Editing a minibinder against a DUF211 protein

The target is a DUF211 domain-containing protein from Halobacteria.

Target sequence: MAAVRRLVIDVLKPHDPPLLTFTKQLAEIESVEGVTSSLIELDQEVQNIKLTFESDDLDFEAIDETIENLGGSVHSVDQVACGDSVVTDRRTLQDG

Starting binder sequence: SPELERELREALSRLADRLLAKGRPRSREVLQLMMIEKLARFLRDRGIPFEVVIISGDGIEPRTDDPEVVSPLVPTFREVFRELARAYYAQQ

The predicted pose of the binder on its target:
């Protein structure tokens, strides 16, 4: 299967578990090498968060299942990076 | 190229047949990711460079060093995705 290297999604989650715990559990998924989270907004019942996953080969079905098991749901997918690198050799690496 | 577009449609149709046999993906978002992975594999097998897609609704905006080859495939991807998403998720 082609490798998914980055996935950027918005997730709606309940207030429990707290964001740090939620993010740490996602980081423990075998295929996930790194995950960052940002709180976009919240109300009395849910938090809307942005998650960025990175890996050499993400298992997005495991990510979705884990989110569901934690009581969250994927609200939208913003970006997917996959396949071999197509980065041209420019001085843009410093802009990263 | 019309031949590449036809080949992509055939590859996506085979994915759709497998999903019908195994059960639909849990959500339209999972379906979309599965189709993007299939597109990436399709292009890799043909030596066509492909880096990232930006998701905008039912559409994709591929980022590639070879846009003249890849951009014409986007409508085929979108059409197949919309057909499958309607078939799997519109009843809920």
């Amino acid at each position: 299967m082609a490798a998914v290297r980055r996935l950027v999604i918005d997730v709606l989650k309940p207030h429990d578990p707290p964001l740090l715990t939620f993010t740490k559990q996602l980081a423990e998924i075998e295929s996930v090498e790194g995950v960052t989270s940002s709180l976009i907004e919240l109300d009395q019942e849910v938090q809307n968060i942005k998650l960025t996953f990175e890996s050499d080969d993400l298992d997005f079905e495991a990510i979705d299942e884990t989110i569901e098991n934690l009581g969250g749901s994927v609200h939208s997918v913003d970006q997917v990076a996959c396949g071999d690198s197509v980065v041209t050799d420019r001085r843009t690496l410093q802009d990263g | 190229s019309p031949e590449l577009e036809r080949e992509l449609r055939e590859a996506l149709s085979r994915l759709a047949d497998r999903l019908l046999a195994k059960g639909r993906p849990r959500s339209r978002e999972v379906l979309q990711l599965m189709m993007i992975e299939k597109l990436a594999r399709f292009l890799r097998d043909r030596g066509i460079p492909f880096e990232v897609v930006i998701i905008s609704g039912d559409g994709i905006e591929p980022r590639t060093d070879d846009p003249e080859v890849v951009s014409p495939l986007v409508p085929t991807f979108r059409e197949v995705f919309r057909e499958l998403a309607r078939a799997y998720y519109a009843q809920q």

All structures here are computed, and the changes in binding are estimates drawn from them, untested by experiment.

The first trial applies R26H/V30E/P49I/V53L to the starting binder, our initial parent sequence, and predicted affinity is lower. In the parent, the binder's loop residue R26 forms salt bridges with target D64 and E68, while V30, on its second helix, lies against target F60 and D64. Binder V53, on the first strand, hydrogen bonds to target V80 backbone to backbone, and loop residue P49 has no stable contact. The model cannot place the variant reliably. Removing a positive charge and adding a negative one beside an acidic patch may be the trouble.

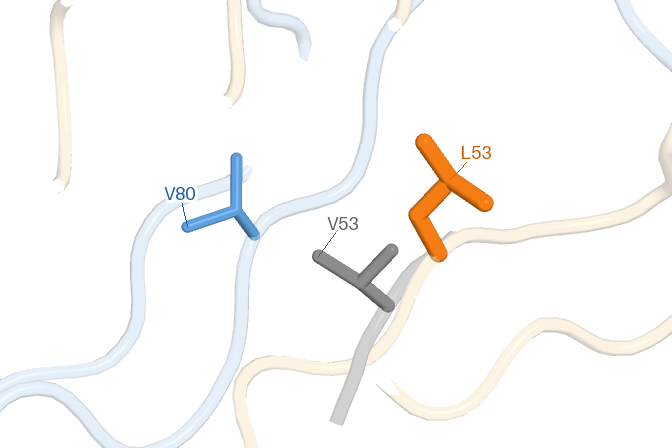
V53L near target V80, with the variant laid onto the parent's pose, the old side chain in gray, the new one in orange and the target in blue. These views use one predicted model apiece and draw its polar contacts as dashes; the text follows the consensus of the predictions, so the two can differ.

Trial 2 takes R26H alone and gives a poorer predicted binder, whose position on the target is uncertain. Histidine is shorter than arginine and mostly neutral, so it probably cannot maintain the salt bridges to D64 and E68 on the target's helix.

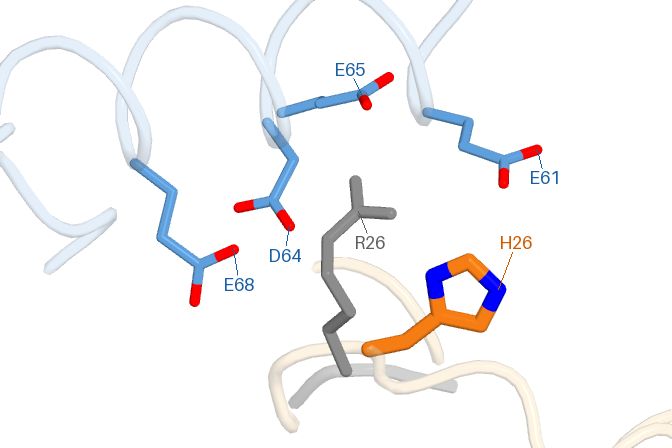
R26H beside target E61, D64, E65 and E68.

With V52A, in trial 3, the modelled interaction gets weaker. Binder V52 sits on the first strand and rests against target Q79 and A81. Alanine offers less surface for that packing, which may matter in this sequence, though there is no dependable model of its contacts.

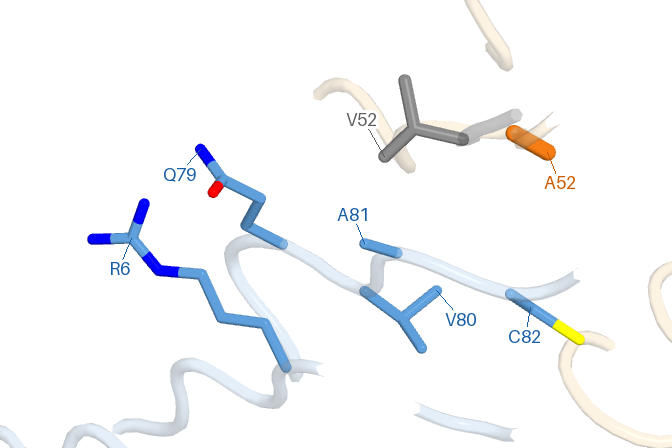
V52A with target R6 and Q79 through C82.

Trial 4 tries V52E, which is also less likely to bind, by the model. No clear binding arrangement emerges. Glutamate favors strands less than valine does, and its charge may sit poorly beside the methyl group of target A81.

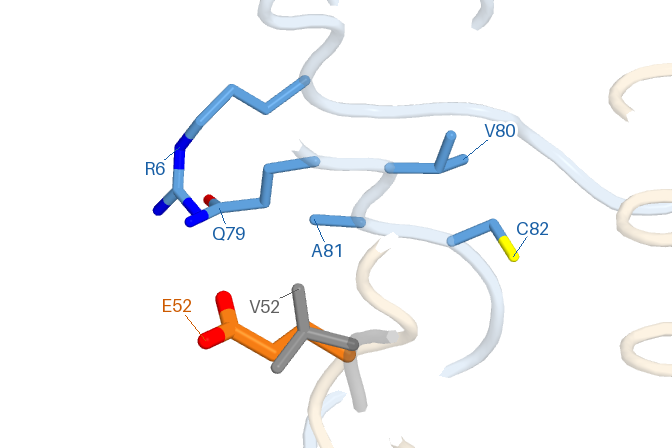
V52E laid onto the parent's pose, near target R6 and Q79 through C82.

In trial 5, L33Q/F50V/D65H is predicted to destabilize the complex. Binder L33 reaches from the second helix into a hydrophobic patch of target L7, F60 and V77. Of the binder's two edited loop residues, F50 touches target C82 and D65 has no lasting partner. A polar glutamine in that patch is a plausible cost, but the variant's contacts are unresolved and the edits are not separated.

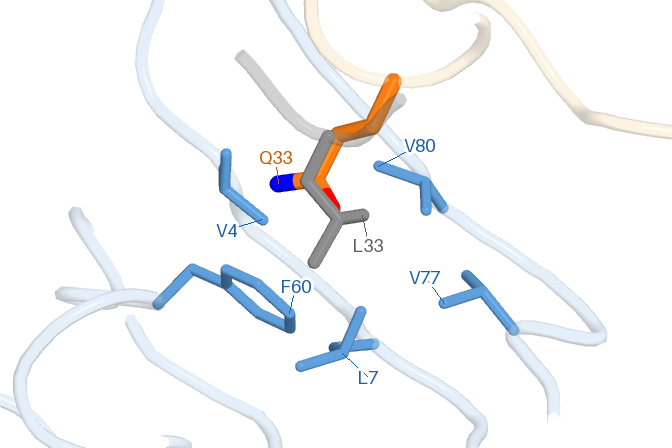
L33Q among target V4, L7, F60, V77 and V80.

Trial 6, L33M/E37Q/R44Y, leaves predicted affinity about the same. All three edits lie on the binder's second helix. M33 keeps target L7 and F60 and trades V77 for V4 and V80. Where binder E37 only grazes the target, Q37 meets target V4 and hydrogen bonds to the backbone of L58. Binder Y44 replaces a salt bridge to target D84 with a hydrogen bond to the backbone of M1. Gains and losses may cancel, and the parent sequence stays.

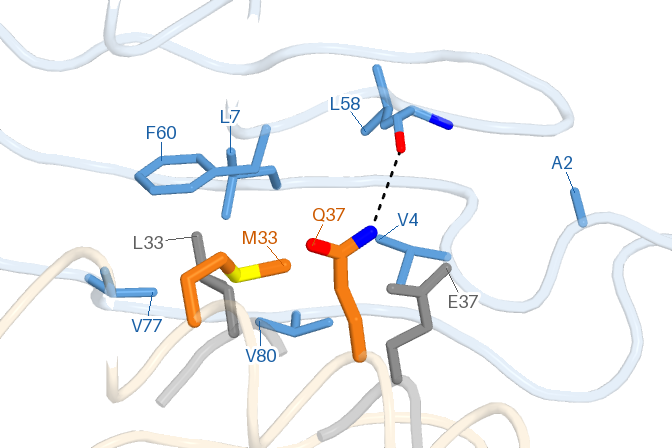
L33M/E37Q with target residues including V4, L7, L58, F60 and V80.

Trial 7 makes I36K, and the modelled interaction gets weaker. Binder I36, on the second helix, makes a hydrophobic contact with target V80. The variant cannot be positioned with confidence, but a charged lysine would likely be costly to bury against valine.

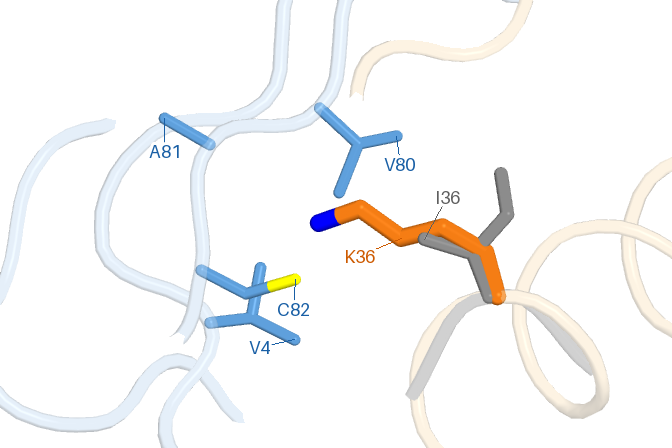
I36K laid onto the parent's pose, near target V4, V80, A81 and C82.

Trial 8 combines L33V/P49D/V52A and gives a better predicted binder, which becomes the parent sequence. Binder V33 holds on to target F60 and V77 but loses L7, and binder A52 keeps target A81 but loses Q79. D49, like the proline it replaces, has no stable contact, while binder R44 gains packing against target D84. These contacts do not readily explain the improvement. Since V52A alone lowers predicted affinity, its effect is apparently altered or outweighed by its companions.

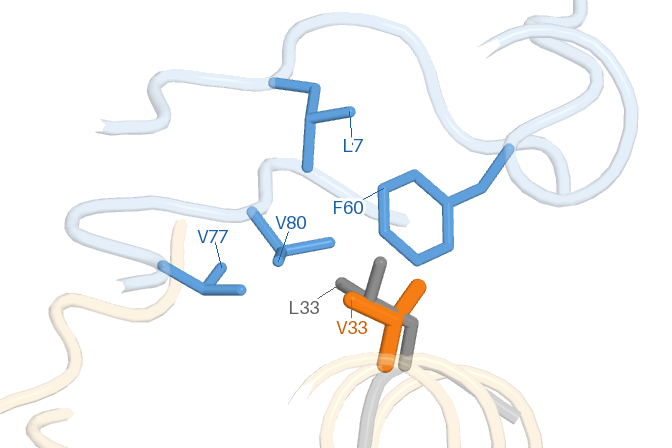
L33V with target L7, F60, V77 and V80.

With R26W, in trial 9, predicted affinity is much lower. Binder R26 forms a salt bridge with target D64 in this parent, and the variant has no convincing placement. Tryptophan is bulky and, like histidine, a poor substitute for the positive charge this acidic surface seems to favor.

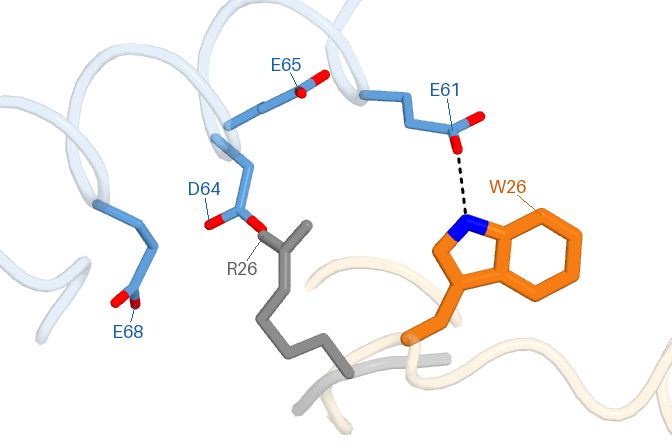
R26W beside target E61, D64, E65 and E68.

Trial 10, E29D/A52S/I54T/I55M, yields a poorer predicted binder. In the parent, E29 on the second helix lies against target V74 and V77. Along the binder's strand, A52 meets target A81, I54 brushes target D78 and Q79, and I55 contacts target V77 while pairing with the backbone of D78. The new contacts are uncertain. A more polar strand may pack less well, but no single edit can be blamed.

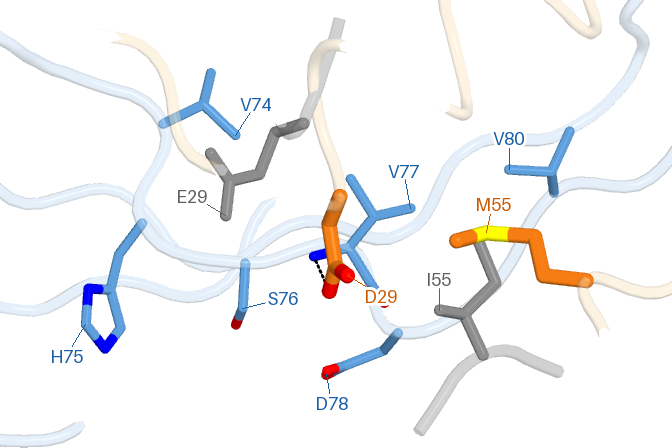
E29D/I55M near target V74 through D78 and V80.

In trial 11, S27P/A40L/E51D makes the design far less likely to bind, by the model. Binder A40, on the second helix, sits against target C82, while loop residue S27 has no steady partner and strand residue E51 only skims target A81, C82 and V87. Leucine could crowd target C82, or proline could distort the loop. Without a reliable structure, both remain guesses.

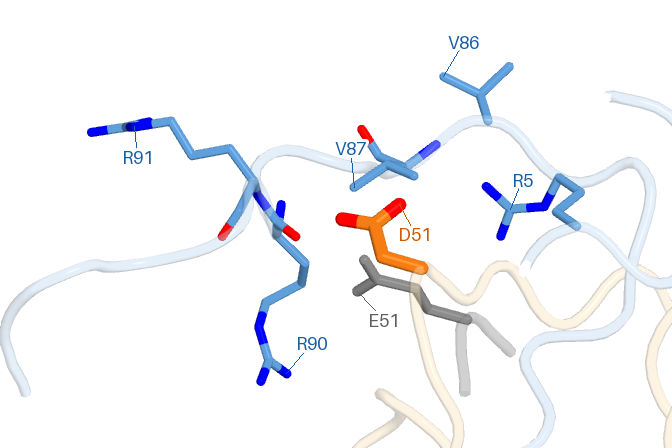
E51D laid onto the parent's pose, with target R5, V86, V87, R90 and R91.

Trial 12 brings R26H/V33F/F50I, and the modelled interaction gets much weaker, leaving the binder's position unclear. The edits remove the arginine that pairs with target D64, put a large ring where valine fits against target F60 and V77, and reshape the side chain meeting target C82. R26H is unfavorable alone in the starting binder, and crowding at binder position 33 may add to the cost.

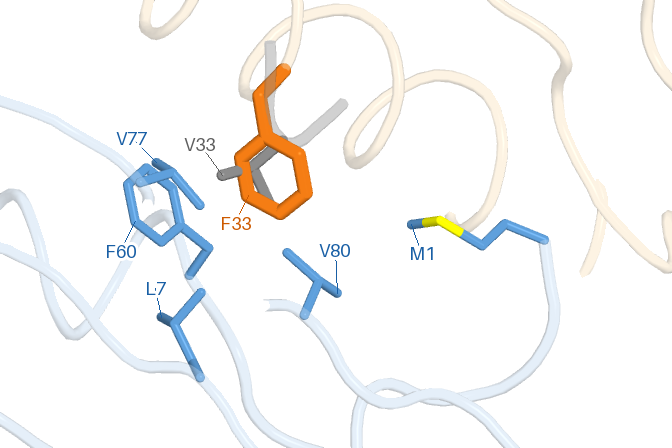
V33F among target M1, L7, F60, V77 and V80.

Trial 13 isolates S27P, and predicted affinity is lower. Binder S27 has no persistent contact here and the variant is not reliably placed, so contacts offer no explanation. Proline restricts the backbone and might disturb the loop that presents neighboring R26.

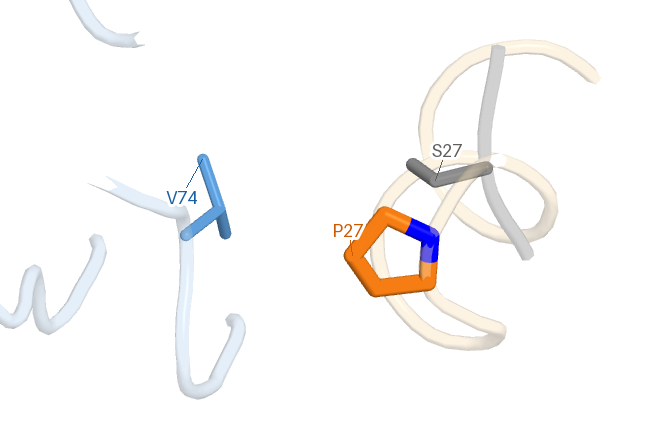
S27P with target V74.

Trial 14 combines E29S/E37Q/E51D/S56I and is predicted to stabilize the complex greatly, making it the new parent sequence. Binder position 29 moves from target V74 and V77 to F60. Binder Q37 keeps the contact with target V4, adds M1, and hydrogen bonds to the backbone of A2, including through its own backbone. Binder D51 turns a glancing contact into a backbone hydrogen bond with target C82, one the starting binder also has. Strand position 56 has no stable contact before or after.

Elsewhere, binder R26 gains contact with target E61, binder S27 hydrogen bonds to target D64, and binder M34 reaches target M1. Glutamine can donate hydrogen bonds where glutamate cannot, which may suit the target's N-terminal backbone. Still, both E37Q and E51D appear in earlier combinations that bring no gain, so the credit belongs to the set.

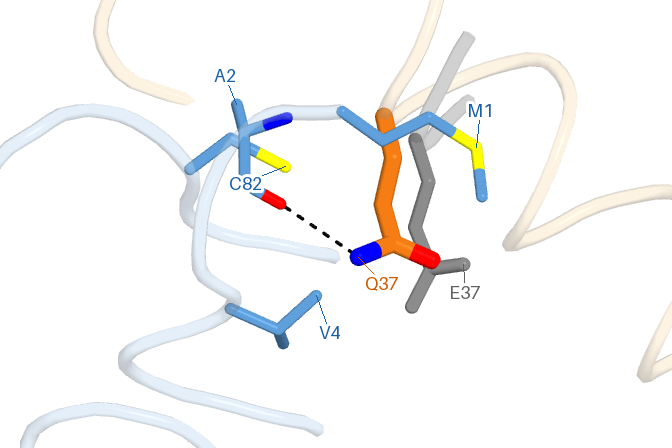
E37Q beside target M1, A2, V4 and C82.

Trial 15 applies S27P to this parent and gives a poorer predicted binder. The serine's hydrogen bond to target D64 disappears, and the binder sits differently, with proline just brushing target V74 and H75. Proline is also unfavorable in the earlier parent, which lacks that bond, so loop shape may be the common cause.

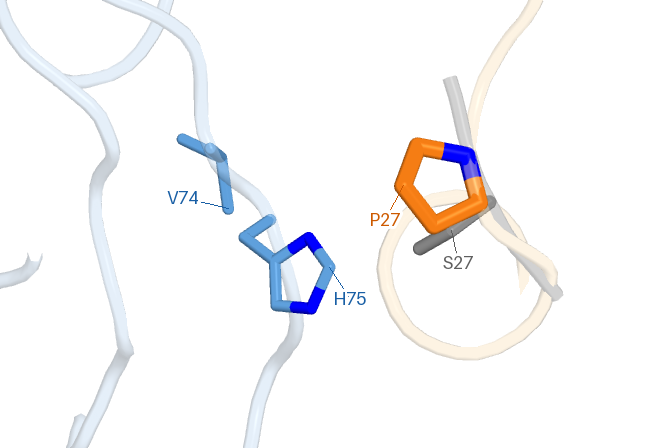
S27P near target V74 and H75, with the old binder laid onto the new pose.

With D49S, in trial 16, the modelled interaction gets much weaker. Neither residue makes steady contact with the target, yet the binder shifts, and its R26 loses contact with target E61 and E65 and a salt bridge with E68. Aspartate may help indirectly, through the shape or charge of its loop.

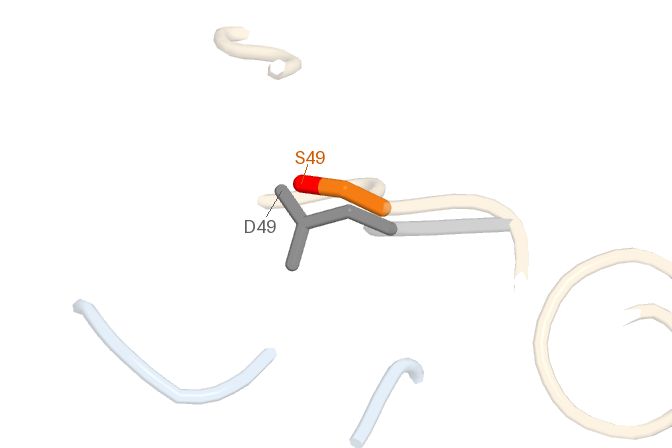
D49S, with the old binder laid onto the new pose and no target residue close enough to draw.

Trial 17 makes V30A, and predicted affinity is higher, so the edit joins the parent sequence. Valine lies against target F60 and D64, and alanine against F60 and E61. Binder K22 now reaches target T92, binder Q37 rests against target A2, and binder R44 hydrogen bonds to the backbone of target G83, although binder M34 loses target M1. The smaller side chain, which also favors helices, may let the second helix settle more comfortably.

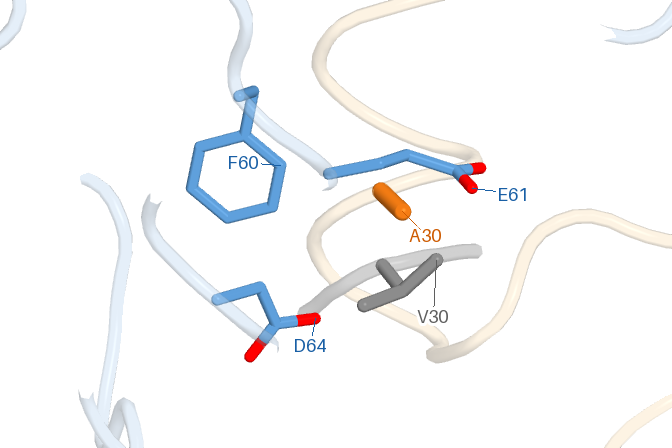
V30A beside target F60, E61 and D64.

In trial 18, K38G leaves the modelled interaction essentially unchanged and is not carried forward. The binder's second helix loses a salt bridge to target D95, and glycine only grazes target M1. New contacts from binder L15, L19 and P25 to target M1, D89 and R91, respectively, may compensate.

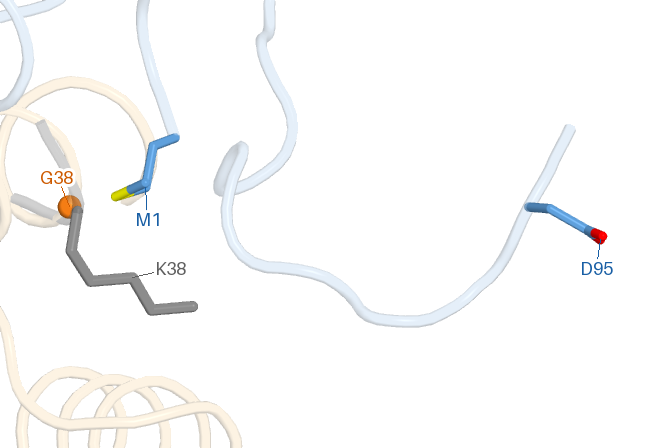
K38G with target M1 and D95.

Trial 19, R24Q, is predicted to destabilize the complex. Binder loop residue R24 has only a faint contact with target R91, and glutamine has no steady one. Binder K22, A30 and Q37 lose their packing against target T92, E61 and A2, respectively, while binder R44 gains a salt bridge with target D84. The cost seems to come from adjustments across the interface.

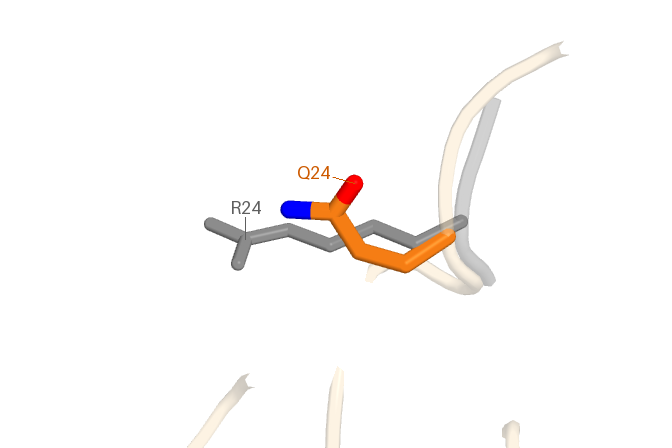
R24Q, with no target residue close enough to draw.

The best design is the one from trial 17, carrying E29S/V30A/L33V/E37Q/P49D/E51D/V52A/S56I. It is a far better predicted binder than the start, and its interface is modelled with confidence.

Final binder sequence: SPELERELREALSRLADRLLAKGRPRSRSALQVMMIQKLARFLRDRGIDFDAVIIIGDGIEPRTDDPEVVSPLVPTFREVFRELARAYYAQQ

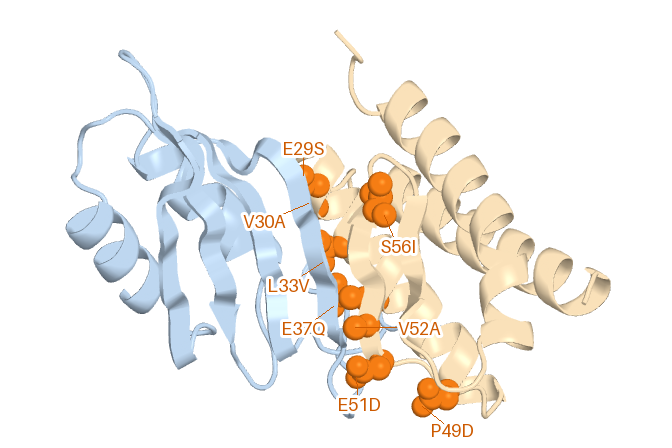
The whole final complex, with the target in pale blue, the binder in pale orange and side chains that differ from the start as orange spheres.

Against this target, the predictions favor a binder that pairs a strand with the target's own and lays a helix across its hydrophobic face. Binder D51, V53 and I55 make backbone hydrogen bonds to target C82, V80 and D78, with nonpolar A52 and I54 between them. On the binder's helix, the favored set is compact: S29, A30 and V33 around target F60, hydrophobic I36 against target V80, and small A40 against target C82.

Around that core, the predictions favor arginine at binder position 26 for target D64 and E68, serine beside it at 27, and arginine at 24. Aspartate at 49 is strongly preferred to serine, despite making no steady contact. The best design also uses glutamine at 37 to engage the target's N-terminus, though that edit is never tested alone, while the salt bridge from binder K38 looks dispensable. By the model, the things to avoid are losing the charge at 26, proline at 27, lysine at 36 and glutamate at 52. Less certainly, because they come only in combinations, the same goes for acidic, polar or bulky replacements at 30, 33 and 40.